# Mutating a minibinder against PncC

The target was the bacterial nicotinamide-nucleotide amidohydrolase PncC.

Target sequence: MDTYLISRAVAEVGECLRVQKHFLATAESCTGGLLASTLTDTPGSSEWFAGSVVAYSNAVKNKLLGVPDETLEQHGAVSEPVVLAMARGVLETIGADVSVAVSGIAGPSGGTPEKPVGTVWIAWAWPGGSRAKRYNFQGTRDQVKSQTVMAAINGLLGVTK

Starting binder sequence: SVEEKIKEQIKEFREELGAPIKASLKDGYLYVVPEDDKDAYDSLNFPVTKRQFKRILKDLGLN

Here is the predicted structure of the unmutated complex.
Amino acid sequence: MDTYLISRAVAEVGECLRVQKHFLATAESCTGGLLASTLTDTPGSSEWFAGSVVAYSNAVKNKLLGVPDETLEQHGAVSEPVVLAMARGVLETIGADVSVAVSGIAGPSGGTPEKPVGTVWIAWAWPGGSRAKRYNFQGTRDQVKSQTVMAAINGLLGVTK
Amino acid sequence: SVEEKIKEQIKEFREELGAPIKASLKDGYLYVVPEDDKDAYDSLNFPVTKRQFKRILKDLGLN
């Protein structure tokens, strides 16, 4: 993980949110808390970072983020409908203005032909809209998680600008 | 207005993609994706009414 590039991206996101008096919430699955940790490494993040839900199990996605059980059953946890529901749900649960949610298969096992290891869905939500994007990352479990964090933060630059 | 912000965001999305887009309405959401289905893994979504959907598509020349 390139700490310089990440630190710059986090600082830019934080400055935009602070100036707008907006708060960010995150919902994580495959990254296990790494996204929130990376966002809060910069001093002063309490001025724009509200909190995170690590929804590692489907039960927690439903219970804390309101992801419908039917959606999880029909599409699987690593899917557009689920990651959008996670991003929208964490806005409501935490009470933030902007969110990002991540759900993916970091490996080394757990992939299928349709969703191979490295498949990650990321969603960003804001008042009145959302975006979802699928990524096919390469590398080890740690590399997939790191690329997920960087992609999530880069997408926030587009939302907070 | 809400509609003007949605249209502005769709224009920015189209410019970022550098490619044609298509739009549909599903369960009260406007879905905007790249027209080429092979690359339709990037979607922009907005809660809209049927009337807002029709106006947005007309104003943007999408149908």

All structures and binding outcomes here were computed, not measured.

## Design 1

With Tyr29→Thr and Asp42→Tyr, predicted association deteriorated relative to the starting binder, the initial baseline. Position 29 lost its contact with target Arg88, while position 42 exchanged a salt bridge to target Arg131 for a hydrogen bond and packing. Either loss could have mattered.

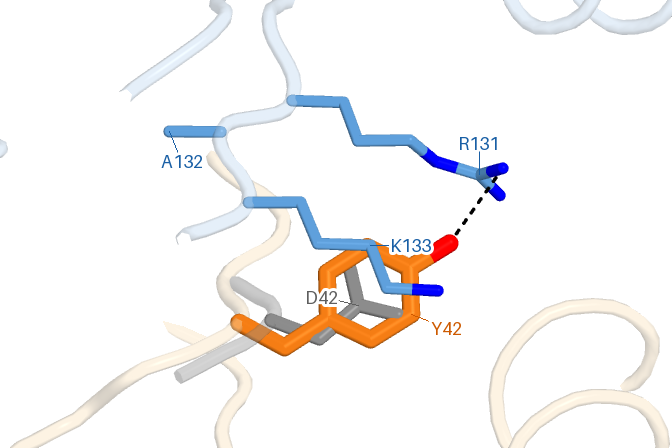
Asp42→Tyr beside target Arg131 and Lys133, with the old side chain gray, the new one orange and target residues blue. Dashes in these pictures mark polar contacts in a single prediction; only those that persist from model to model count as bonds in the text.

## Design 2

For Glu12→Asp and Phe13→Val, predicted binding stayed near the baseline, and neither mutation was kept. Neither acid at position 12 touched the target steadily, and valine still rested against target Arg131, suggesting that this contact needed no aromatic ring.

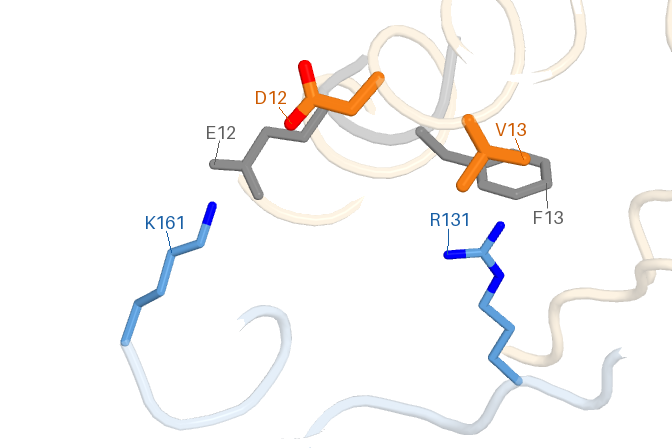
Phe13→Val and Glu12→Asp with target Arg131 and Lys161.

## Design 3

It seemed that Phe13→Trp and Asn45→Lys left predicted affinity lower. The bulkier tryptophan only grazed target Arg131, which also lost its salt bridge to binder Glu16. Lysine kept the backbone hydrogen bond to target Ser130 but not the packing.

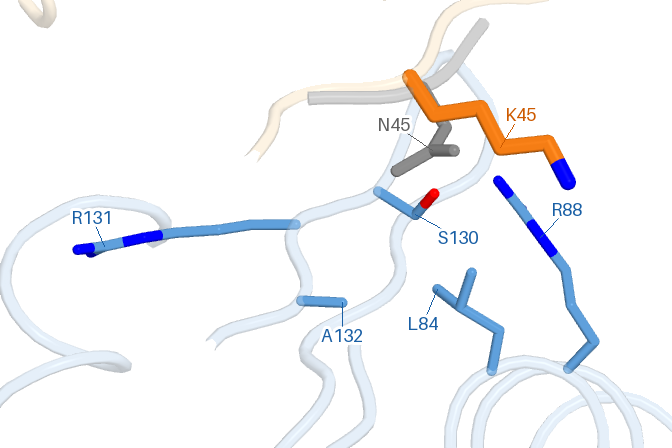
Asn45→Lys near target Leu84, Arg88 and Ser130.

## Design 4

With Phe13→Leu and Asp42→Pro, modelled association deteriorated sharply, and no reliable complex emerged. Proline lacks both aspartate's charge and a backbone amide hydrogen, so it may have disrupted the binder strand that paired with the target.

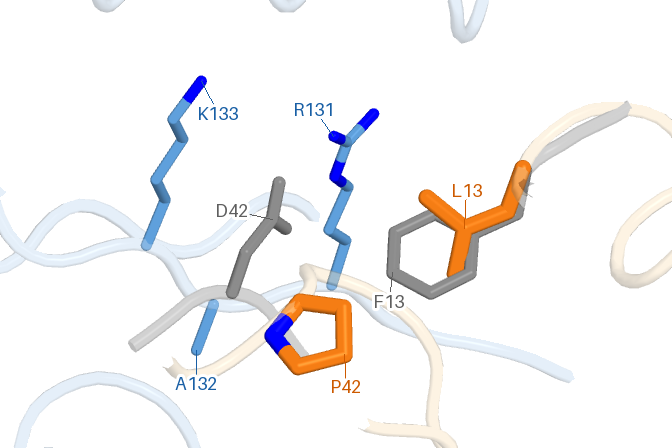
Asp42→Pro and Phe13→Leu overlaid on the baseline pose, near target Arg131 and Lys133.

## Design 5

For Asp42→Leu and Ser43→Met, predicted binding fell far below the baseline, and the binder's placement was uncertain. The original side chains had bonded to target Arg131 and Glu80, respectively, charged partners that hydrophobic replacements probably suited poorly.

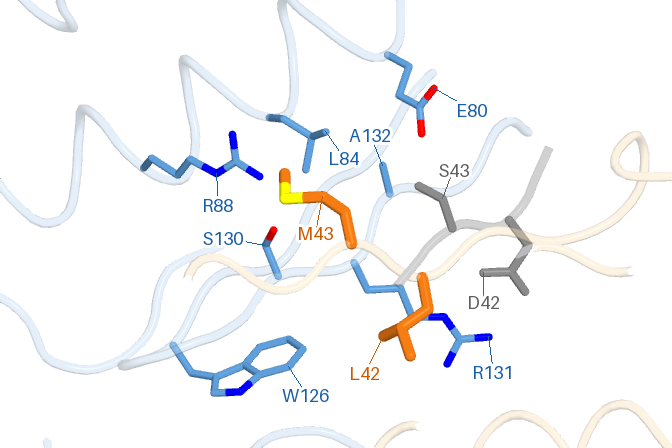
Ser43→Met and Asp42→Leu overlaid on the baseline pose, near target Glu80 and Arg131.

## Design 6

Leu44→Gln and Phe46→Tyr appeared to leave computed affinity much lower. Tyrosine preserved the contact with target Gly129, but glutamine lay against target Arg131 instead of Trp126, and binder Phe13 lost its contact. Added polarity may have been unwelcome on this stretch of strand.

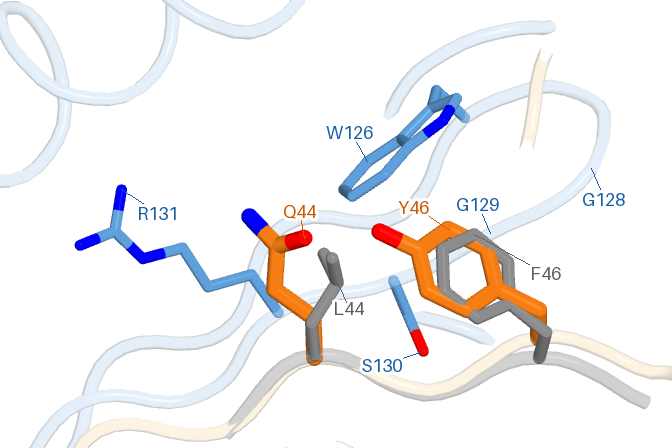
Phe46→Tyr and Leu44→Gln with target Trp126, Gly129 and Arg131.

## Design 7

With Asn45→Asp and Phe46→Asp, predicted association weakened greatly, leaving no trustworthy arrangement to inspect. Removing the ring that had covered target Gly129 and placing charges where they would have to shed water were both plausible costs.

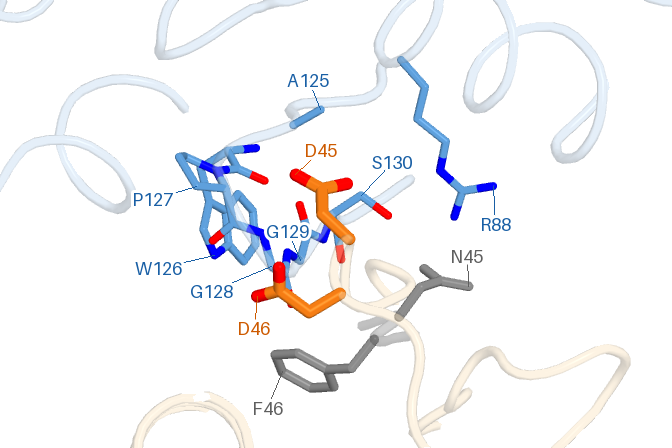
Asn45→Asp and Phe46→Asp overlaid on the baseline pose, near target Gly129 and Ser130.

## Design 8

For Tyr41→Arg and Ser43→Asp, modelled binding dropped far below the baseline. The backbone hydrogen bonds survived, but the new arginine approached target Arg134 and the new aspartate approached target Glu80. Repulsion between like charges was the likely penalty.

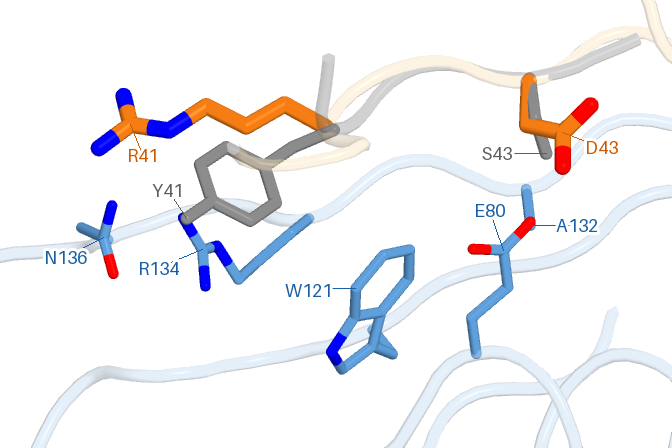
Tyr41→Arg and Ser43→Asp with target Arg134 and Glu80.

## Design 9

It seemed that Ser43→Thr and Phe46→Trp left predicted affinity much lower. Both positions retained their contacts, although binder Leu44 shifted from target Trp126 to Arg131. The contacts did not explain so large a loss.

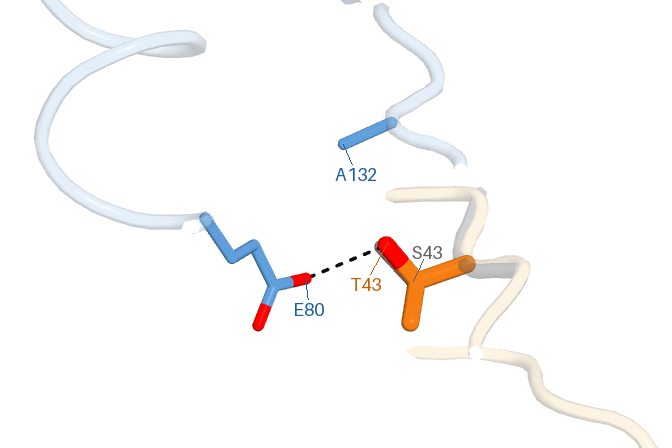
Ser43→Thr beside target Glu80 and Ala132.

## Design 10

With Ser43→Asn and Asn45→Tyr, computed association deteriorated. Position 43 kept its hydrogen bonds, and the tyrosine reached target Glu80 and Leu84, while binder Tyr29 parted from target Arg88. New contacts alone did not ensure a better prediction.

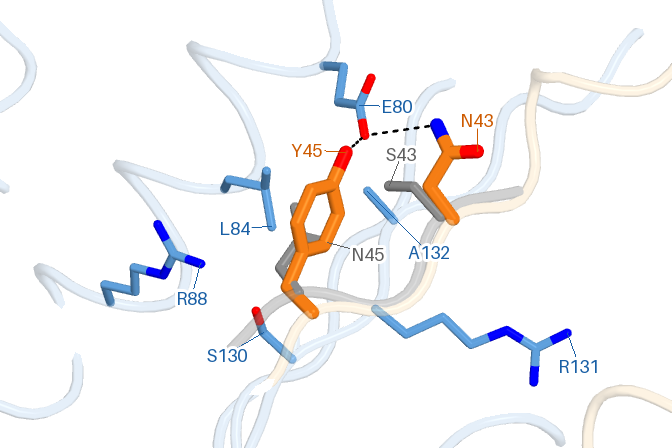
Asn45→Tyr and Ser43→Asn near target Glu80, Leu84 and Arg88.

## Design 11

For Glu12→Lys and Asn45→His, predicted binding improved, and this design became the baseline. Lysine gave position 12 a hydrogen bond to the backbone of target Gly158. Histidine kept the backbone bond to target Ser130 and settled against target Leu84, perhaps a good surface for a compact ring. Binder Asp39 also gained a salt bridge to target Arg134.

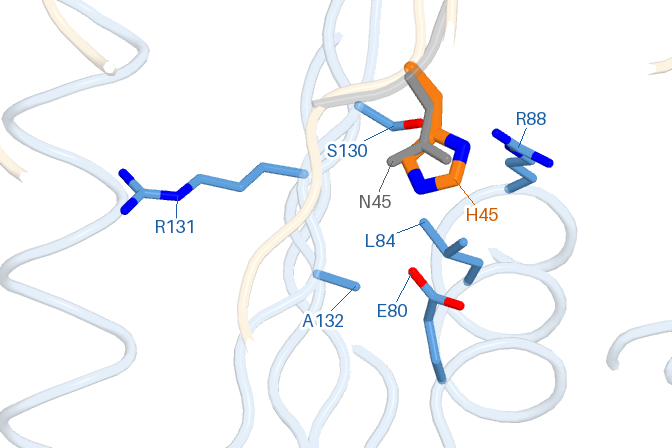
Asn45→His near target Glu80, Leu84 and Ser130.

## Design 12

Tyr31→Arg and Tyr41→Thr appeared to leave predicted affinity higher, and both joined the baseline. Arginine formed a salt bridge with target Glu80, which tyrosine had scarcely reached. The smaller threonine preserved the backbone bond and packing with target Arg134, and binder Leu44 regained the contact with target Trp126 lost in Design 11.

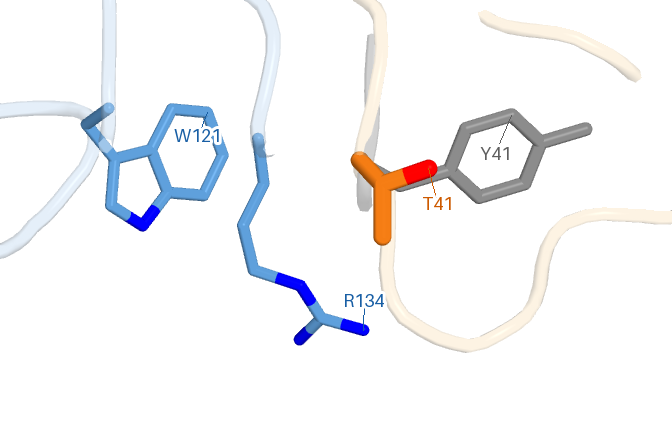
Tyr41→Thr beside target Trp121 and Arg134.

## Design 13

With the reversions Lys12→Glu and Arg31→Tyr, modelled association seemed to hold, and the baseline was retained. The salt bridge to target Glu80 disappeared, as did the lysine's by then marginal contacts. Because this design differed from the start only by Thr41 and His45, those two probably carried most of the earlier gains.

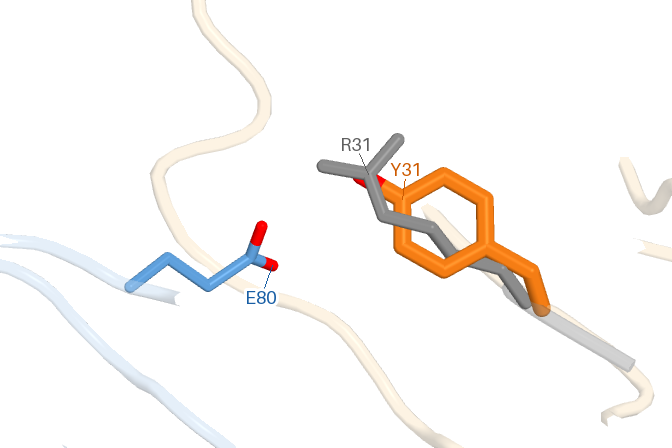
Arg31→Tyr beside target Glu80.

## Design 14

For Glu16→Gln and Thr41→Asp, predicted binding fell below the baseline. Aspartate gained a salt bridge to target Arg134, but target Arg131 lost both its bridge to position 16 and its packing with binder Phe13. Those losses may have outweighed the new charge pair.

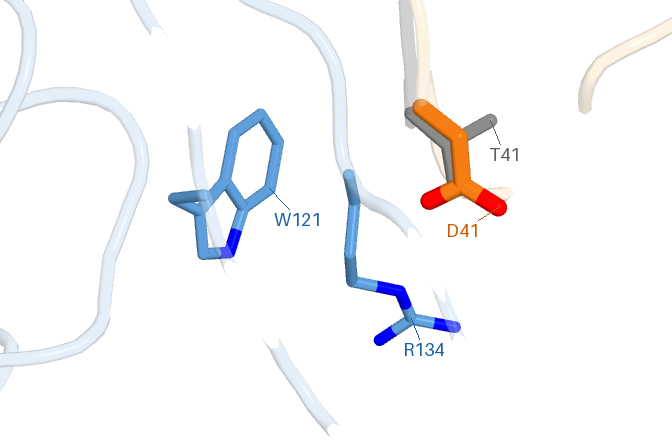
Thr41→Asp beside target Trp121 and Arg134.

## Design 15

It seemed that Thr41→Lys and Ser43→Phe left computed affinity much lower. Lysine brought a positive charge close to target Arg134. Phenylalanine packed broadly but could not hydrogen-bond to target Glu80, and it may have displaced binder His45 from target Leu84.

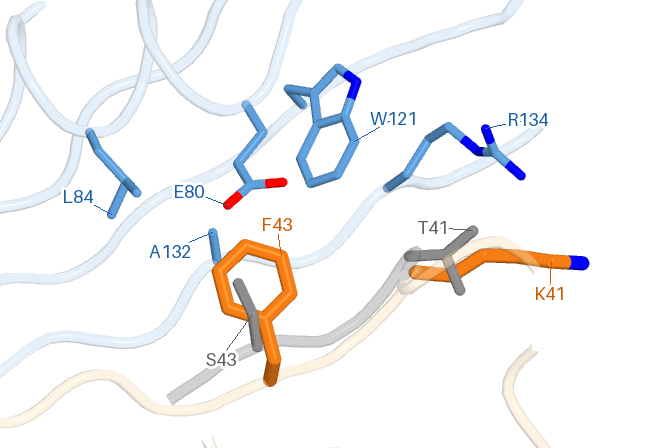
Ser43→Phe and Thr41→Lys with target Glu80, Leu84 and Arg134.

## Design 16

With Ala40→Ile and Ser43→Tyr, predicted association deteriorated steeply. Isoleucine merely brushed target Trp121. Tyrosine maintained a hydrogen bond to target Glu80, but binder Arg31 and Tyr29 lost their contacts with target Glu80 and Arg88, respectively, possibly through crowding by the ring.

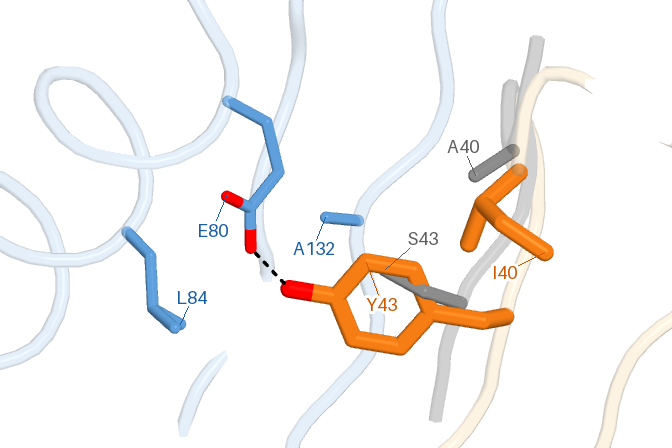
Ser43→Tyr and Ala40→Ile with target Glu80, Leu84 and Ala132.

## Design 17

For Glu16→Asn and Asp42→Glu, modelled binding declined from the baseline. The longer acid at position 42 bridged target Arg131 and Lys133, yet binder positions 13, 16 and 44 all lost contact with that arginine. As in Design 14, keeping it surrounded seemed more valuable than adding a salt bridge.

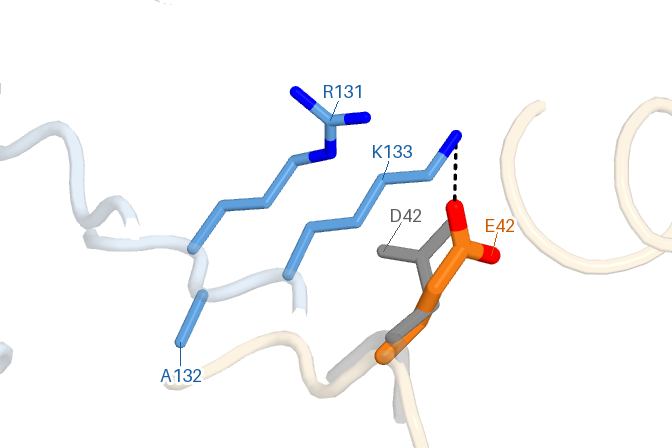
Asp42→Glu beside target Arg131 and Lys133.

## Design 18

Thr41→Tyr and Leu44→Asp appeared to leave predicted affinity far lower, with no dependable model of the complex. Earlier baselines had accommodated Tyr41, so the likelier cause was a charge replacing the leucine that had lain against target Trp126 and Arg131.

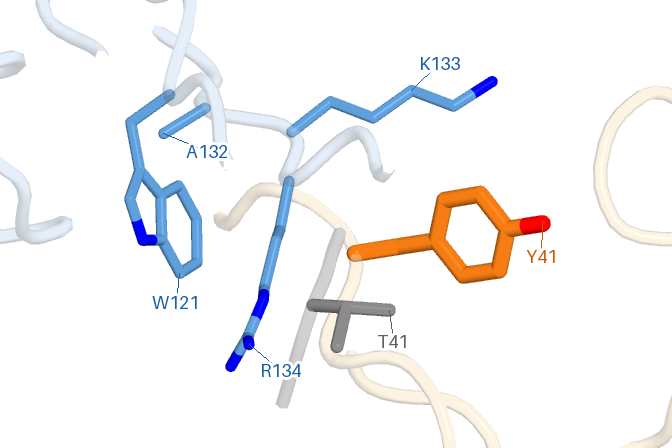
Thr41→Tyr overlaid on the baseline pose, near target Trp121 and Arg134.

## What the predictions favored

The best binder was Design 12, which carried Glu12→Lys, Tyr31→Arg, Tyr41→Thr and Asn45→His. Its interface was confidently modelled, and its predicted binding was far better than the starting binder's.

Final binder sequence: SVEEKIKEQIKKFREELGAPIKASLKDGYLRVVPEDDKDATDSLHFPVTKRQFKRILKDLGLN

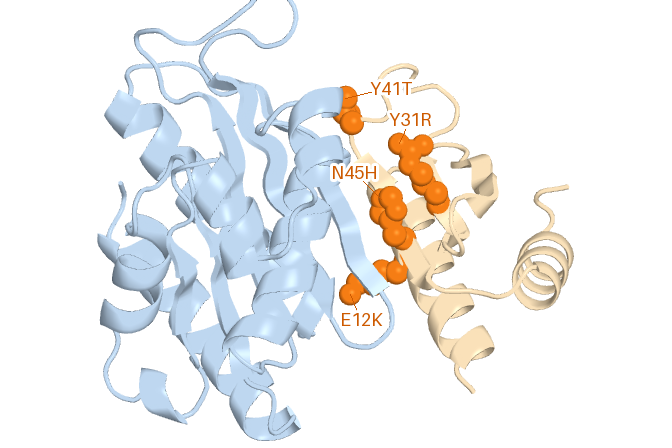
The final complex, with the target pale blue, the binder pale orange and side chains differing from the start as orange spheres.

The predictions favored an interface built on binder residues 41 to 46, with backbone hydrogen bonds from positions 41, 43 and 45 to target Arg134, Ala132 and Ser130. Because mutations came in pairs, the preferences of individual positions remained inferences.

The best combination placed threonine at 41, a small serine at 43 bonded to target Glu80, and histidine at 45 reaching target Glu80 and Leu84. Binder Glu16 and Asp42 supplied negative charge around target Arg131, while the binder's hydrophobic Leu44 and Phe46 covered target Trp126 and Gly129. Binder positions 12 and 31 appeared more tolerant.

The predictions disfavored like charges beside target Glu80 or Arg134, larger side chains at binder position 43, removal of the acids at 16 and 42, and polar replacements at 44 and 46.